Researcher: The target is the UPF0738 protein Aflv_2116 from Anoxybacillus flavithermus: MKCGKIKADIMDDGGTNMKIYVHTAEKKENGWYFLCEASLQGLQAKRHMLVDSDACAFAYILEAADAFVYVIMPKEVWGAIKEALRTNEPVFLVGNDATIELEGIHEEVAYLIENIAGNANYGEEMEQAVTAFFE

The starting nanobody, numbered sequentially along its chain, is: EVKLVESGGGLVQPGGSLRLSCAASGFTFSDSTMGWYRQTPGKQRDLVADIWPTGNIDYGDSVKGRFTISRDNTKNTVYLQMNSLKPEDTAVYYCAAKSSDINGPPYWGQGTQVTVSS

Modeller: All structures and outcomes here are computational predictions, not experimental measurements.

Researcher: What do S100L and N103Y do together in the binder's CDR3?

Modeller: This mutant scores far below the starting design, which remains the incumbent. Originally, binder Ser100 pairs its backbone with target Val51, and binder Asn103 hydrogen-bonds to target Asp52 and Ser53. The mutant cannot be placed reliably, so its contacts offer no explanation, and neither mutation can be blamed alone.

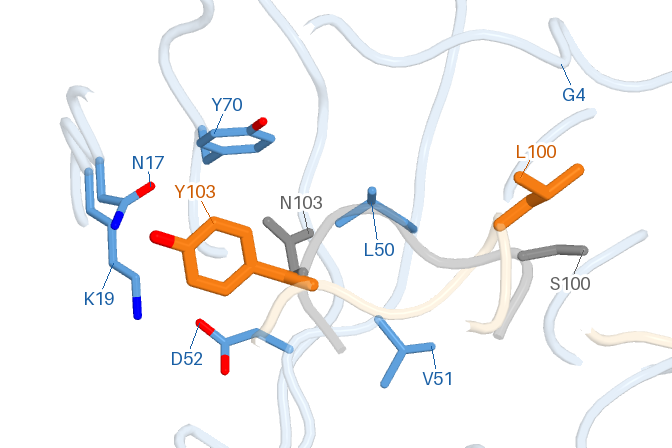
S100L and N103Y near target Leu50, Val51 and Asp52, with the old binder laid onto the new pose, old side chains gray, new ones orange and target residues blue. Dashes in these pictures mark polar contacts in a single prediction; some don't hold up in repeat predictions, and the text doesn't count them.

Researcher: What about T33L in CDR1 with I102V in CDR3?

Modeller: The pair scores below the incumbent. Binder Leu33 rests against target Ile10 and Met11, which threonine only grazes. Binder Val102 keeps isoleucine's backbone bond to target Val51 but no longer packs against that residue. The shorter side chain may fill this largely hydrophobic site less well, though the two effects are not separated.

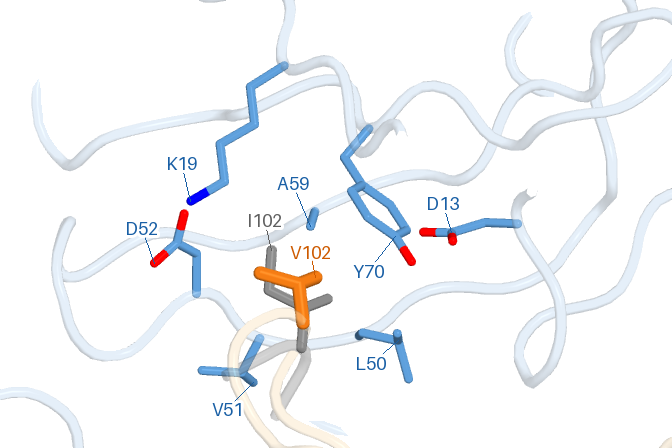
I102V among target Leu50, Val51, Asp52 and Tyr70.

Researcher: And T33H with S100L?

Modeller: That scores above the incumbent, and both mutations carry forward. Binder His33 makes fuller contact with target Ile10 and Met11. Binder Leu100 keeps the backbone bond to target Val51 and reaches target Leu50, Tyr111 and Leu112, whereas serine lies against target Tyr122. Leucine plausibly buries a hydrophobic patch that serine leaves open.

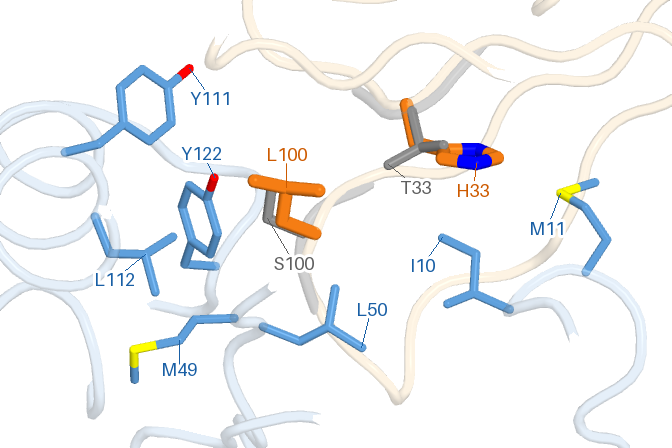
T33H and S100L with target Ile10, Met11, Leu50, Tyr111 and Leu112.

Researcher: How does H33E fare with W52Q in CDR2?

Modeller: It scores far below the incumbent. Binder Trp52 spans target Ile10, His48, Leu50 and Ile61, while glutamine holds only His48. Binder Glu33 loses the packing against target Ile10 and Met11, and the nanobody shifts. Trading two rings for flexible polar groups probably suits this mostly nonpolar surface poorly.

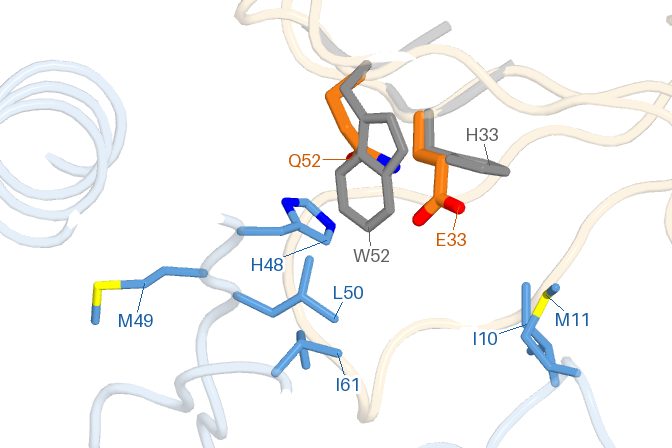
H33E and W52Q near target Ile10, Met11, His48 and Ile61.

Researcher: What happens with A97Y, at the base of CDR3?

Modeller: It probably scores below the incumbent, so alanine stays. Binder Ala97 only brushes target Met11, and the much larger tyrosine merely skims target Met11 and Asn121. Some contacts appear elsewhere, but they do not explain the likely drop.

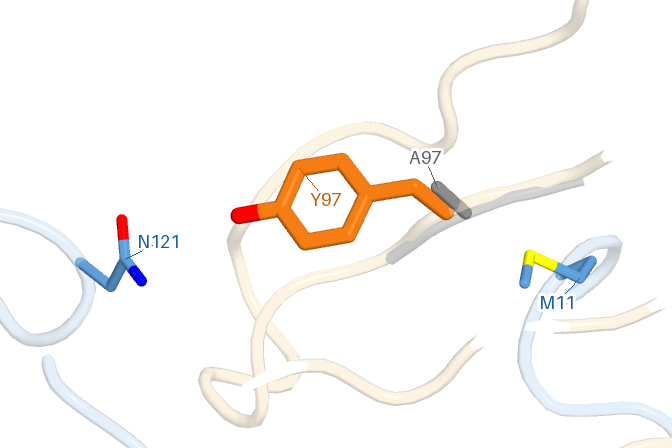
A97Y beside target Met11 and Asn121.

Researcher: How about L100W and D101S in CDR3?

Modeller: Together they score far below the incumbent, with no dependable binding arrangement. In the incumbent, binder Leu100 occupies the hydrophobic patch and binder Asp101 hydrogen-bonds to the side chain and backbone of target Ser53. Tryptophan may be too bulky, serine may fail to keep those bonds, or both.

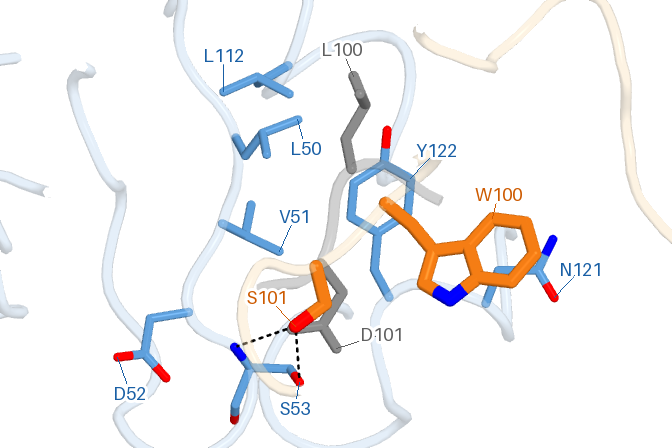
L100W and D101S near target Leu50, Ser53, Leu112 and Tyr122.

Researcher: What does the reversal L100S do alone?

Modeller: Serine scores below the incumbent. The backbone bond to target Val51 survives, but packing against target Leu50, Tyr111 and Leu112 gives way to contact with target Tyr122. This isolates a benefit from binder Leu100, most likely through hydrophobic burial.

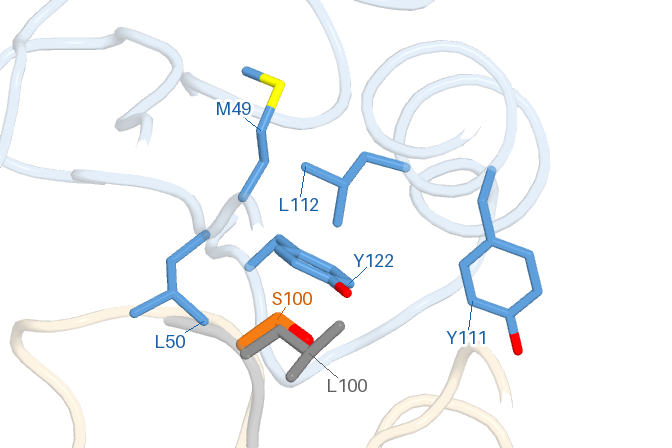
L100S with target Leu50, Tyr111, Leu112 and Tyr122.

Researcher: And Y59D in CDR2?

Modeller: The mutant scores below the incumbent. Binder Asp59 makes a backbone hydrogen bond to target Lys7, which tyrosine scarcely reaches. However, binder Asp58 switches its salt bridge from target Lys46 to Lys7, and binder Trp52 loses target Ile10. That rearrangement may cost more than the new bond supplies.

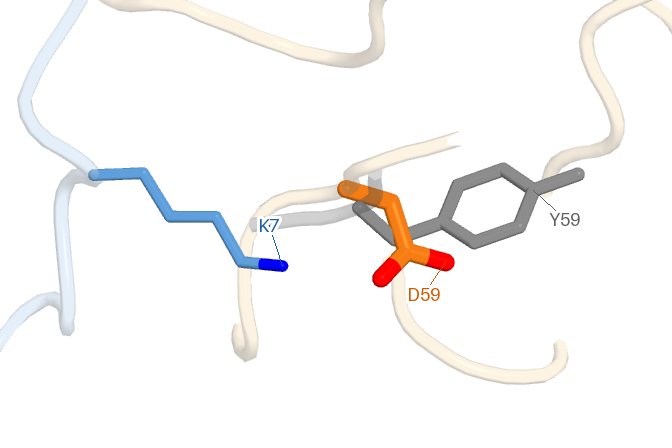
Y59D beside target Lys7.

Researcher: What comes of K98P in CDR3?

Modeller: Proline scores far below the incumbent. Binder Lys98 lies against target Ile10 and Met11, presumably through its hydrocarbon stem, while the mutant has no trustworthy placement. Proline removes that reach and restricts the backbone, which could distort the loop.

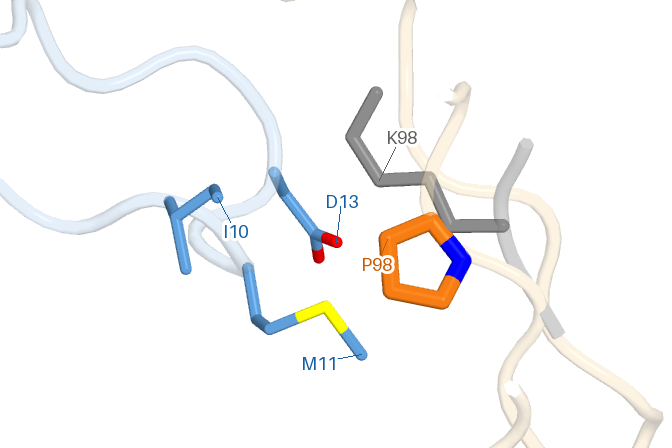
K98P near target Ile10, Met11 and Asp13.

Researcher: Suppose CDR2 takes both W52L and N56K?

Modeller: Then it scores far below the incumbent. Of tryptophan's partners, binder Leu52 retains only target His48. Binder Lys56 bonds to the backbone of target Lys46 and Arg47 but gives up asparagine's bond to target Glu108. Hydrophobicity alone may be no substitute for a broad ring, although either mutation could contribute.

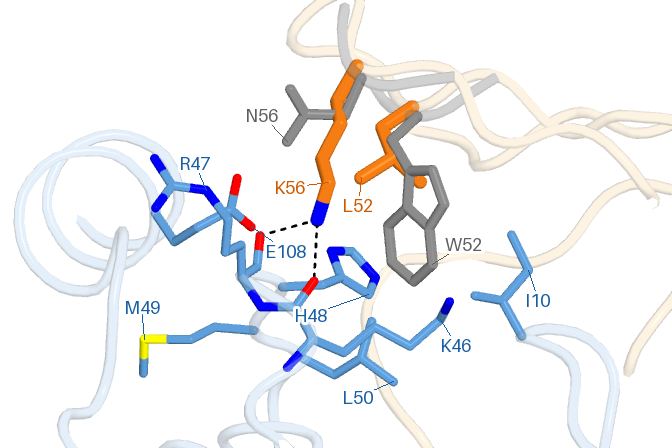
W52L and N56K with target Lys46, Arg47, His48 and Glu108.

Researcher: What about N56L with L100W?

Modeller: This scores far below the incumbent and yields no credible docked structure. Leucine cannot reproduce the side-chain hydrogen bond from binder Asn56 to target Glu108. Both mutants with binder Trp100 fare badly, which suggests crowding, but each carries another mutation.

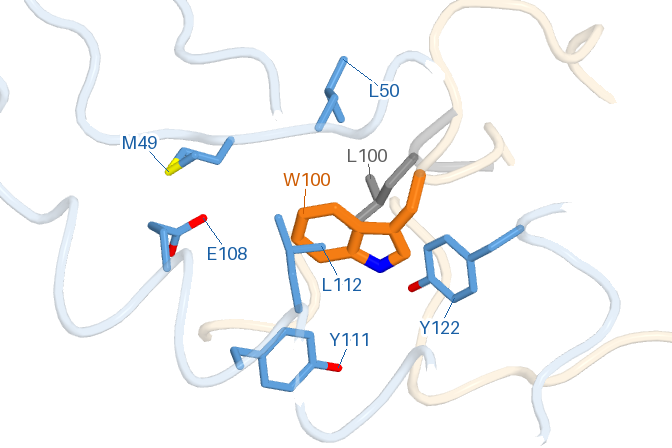
L100W near target Leu50, Tyr111, Leu112 and Tyr122.

Researcher: How does H33I do in CDR1?

Modeller: It scores above the incumbent and takes its place. Like histidine, binder Ile33 sits against target Ile10 and Met11, and its nonpolar side chain probably matches them better. Nearby, binder Asn56 gains a hydrogen bond to the backbone of target Arg47, and binder Asp58 settles against target His48.

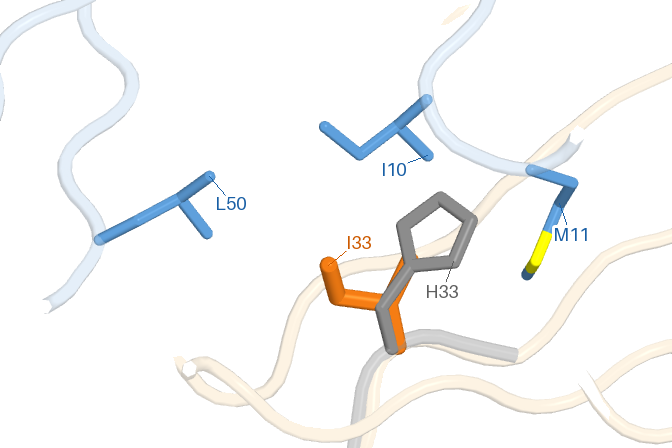
H33I with target Ile10, Met11 and Leu50.

Researcher: And N103Y by itself?

Modeller: It scores about level with the incumbent and is not kept. Binder Asn103 hydrogen-bonds to target Asp52 and Ser53, whereas tyrosine bonds to target Lys19 and Asp52 and leans on target Gly15. This looks like an even exchange on a polar surface.

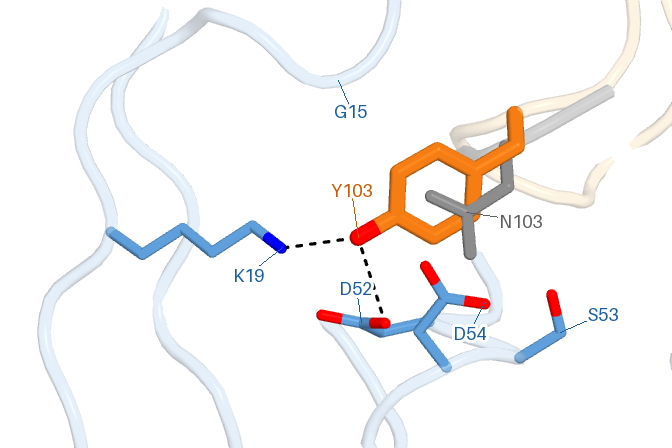
N103Y among target Gly15, Lys19, Asp52 and Ser53.

Researcher: What if S99G accompanies N103Y in CDR3?

Modeller: The combination scores far below the incumbent, and its position on the target is uncertain. Binder Ser99 has no consistent target contact to lose, and N103Y alone changes little. Glycine's flexibility might unsettle a loop that also lacks Asn103, but the contacts cannot establish that.

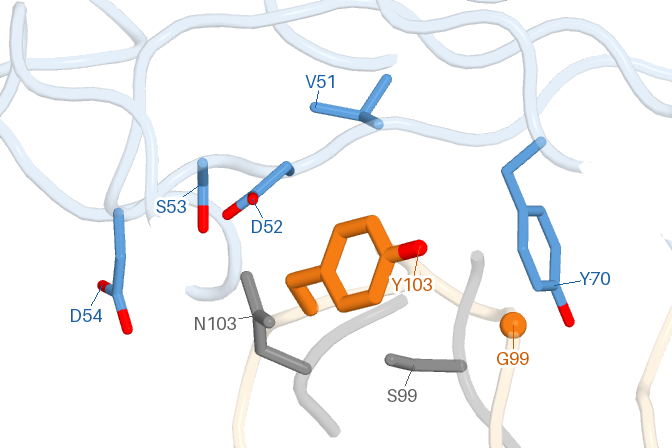
S99G and N103Y near target Val51, Asp52, Ser53 and Asp54.

Researcher: And N103Y with P106I, further along CDR3?

Modeller: That scores roughly the same as the incumbent, which stays. Binder Ile106 touches target Met11, as proline does. Binder Tyr103 reaches target Gly15 and Lys19 but lacks asparagine's bonds to target Asp52 and Ser53, so gains and losses may cancel.

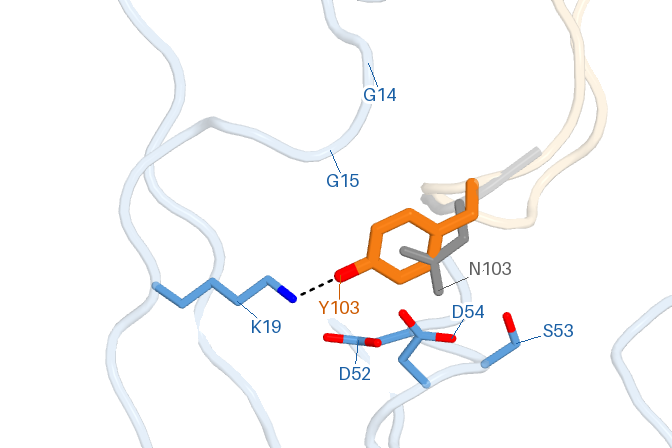
N103Y with target Gly15, Lys19, Asp52 and Asp54.

Researcher: How do S99G and P106I fare together?

Modeller: They score slightly above the incumbent, and both are carried forward. Binder Ile106 keeps proline's contact with target Met11 and extends to target Asp13, which may account for the small gain. Binder Gly99, like serine, has no lasting contact with the target.

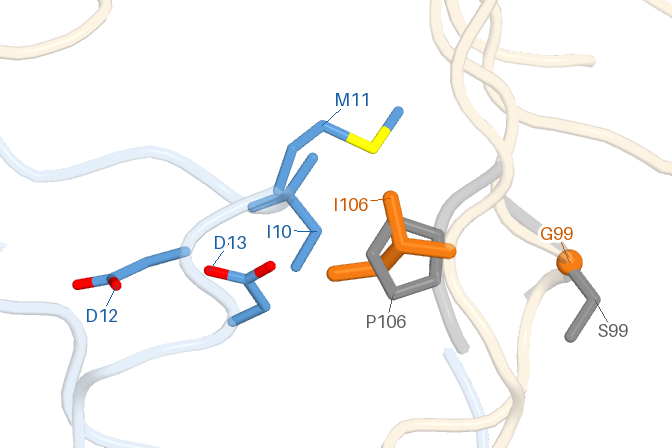
S99G and P106I near target Ile10, Met11 and Asp13.

Researcher: What do W52L and P53Y do in CDR2?

Modeller: The mutant scores far below the incumbent. Binder Tyr53 keeps proline's contact with target Tyr111 and adds hydrogen bonds to target Glu108 and the Met49 backbone. Binder Leu52, however, loses target Ile10, Ile61 and the hydrogen bond to His48. The added bonds apparently cannot make up for the missing ring.

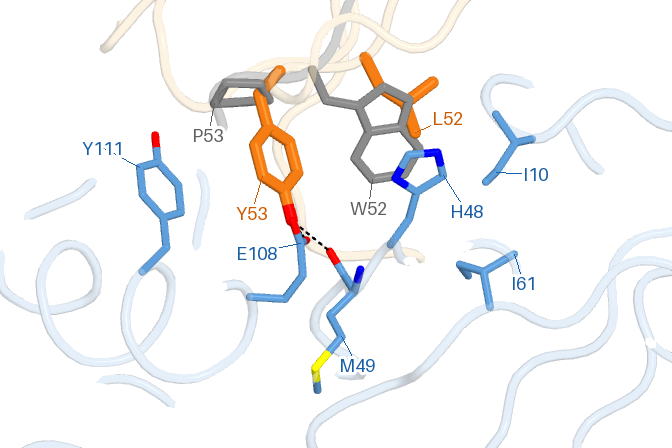
W52L and P53Y with target His48, Met49, Glu108 and Tyr111.

Researcher: And W52L with D58H, also in CDR2?

Modeller: This too scores far below the incumbent. Binder His58 gains target Phe68 but forfeits aspartate's salt bridge to target Lys46, while binder Leu52 again touches only target His48. Every replacement of Trp52 accompanies a large drop, which points to its importance without isolating it.

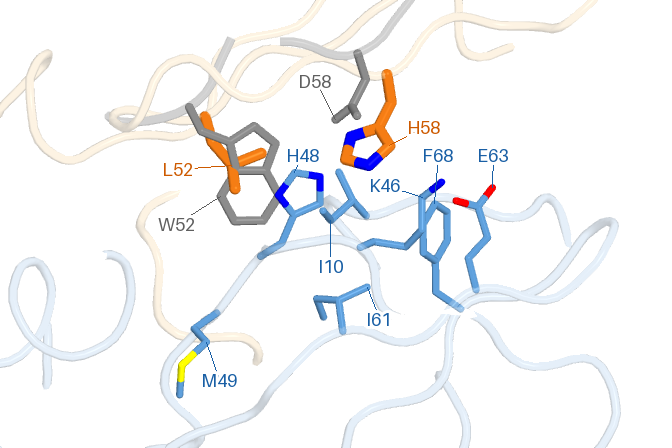
W52L and D58H near target Lys46, His48, Ile61 and Phe68.

Researcher: What does the reversal I106P show?

Modeller: Proline scores below the incumbent, so binder Ile106 stays. Contact with target Met11 remains, but contact with target Asp13 disappears. Since binder Gly99 is present in both designs, isoleucine earns credit here, while any benefit from glycine remains unproven.

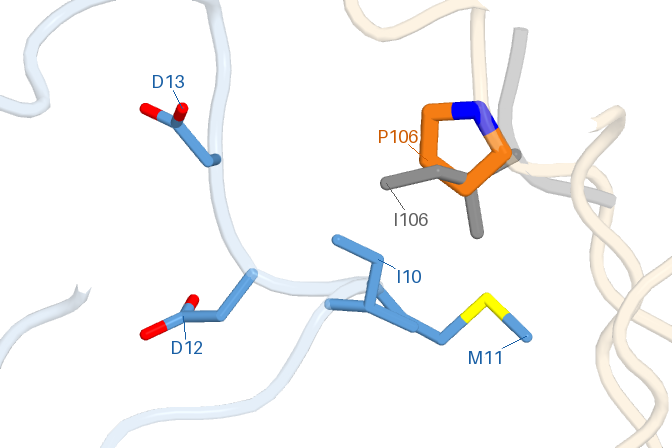
I106P beside target Met11 and Asp13.

Researcher: Which design is best overall?

Modeller: The one carrying T33I, S99G, S100L and P106I, which scores far above the start and has a confidently predicted interface: EVKLVESGGGLVQPGGSLRLSCAASGFTFSDSIMGWYRQTPGKQRDLVADIWPTGNIDYGDSVKGRFTISRDNTKNTVYLQMNSLKPEDTAVYYCAAKGLDINGPIYWGQGTQVTVSS

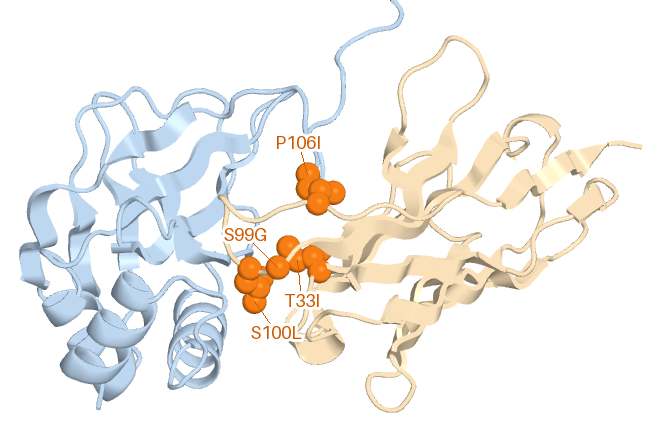
The whole final complex, with the target pale blue, the binder pale orange and the side chains that differ from the start as orange spheres.

Researcher: What does this target want from a binder?

Modeller: The predictions favor medium-sized, branched hydrophobic side chains: binder Ile33 against target Ile10 and Met11, binder Leu100 against target Leu50, Tyr111 and Leu112, and binder Ile106 against target Met11 and Asp13. Single mutations support each choice. Paired mutations also suggest keeping the broad ring of binder Trp52 over target Ile10, His48 and Ile61, and binder Ile102, which joins Leu100 in backbone pairing with target Val51.

Around that core, the favored design keeps short polar partners: binder Asn56 for target Glu108, binder Asp58 for target Lys46, and binder Asp101 for target Ser53. Binder position 103 accepts asparagine or tyrosine, though tyrosine fares badly alongside S99G, or with S100L in the starting design.

In the binder, the predictions argue against proline at 98, aspartate at 59 and probably tyrosine at 97. On paired evidence only, they also disfavor glutamate at 33, tryptophan at 100 and smaller residues at 52. Extra hydrogen bonds are not expected to strengthen binding when they come at the expense of the hydrophobic core.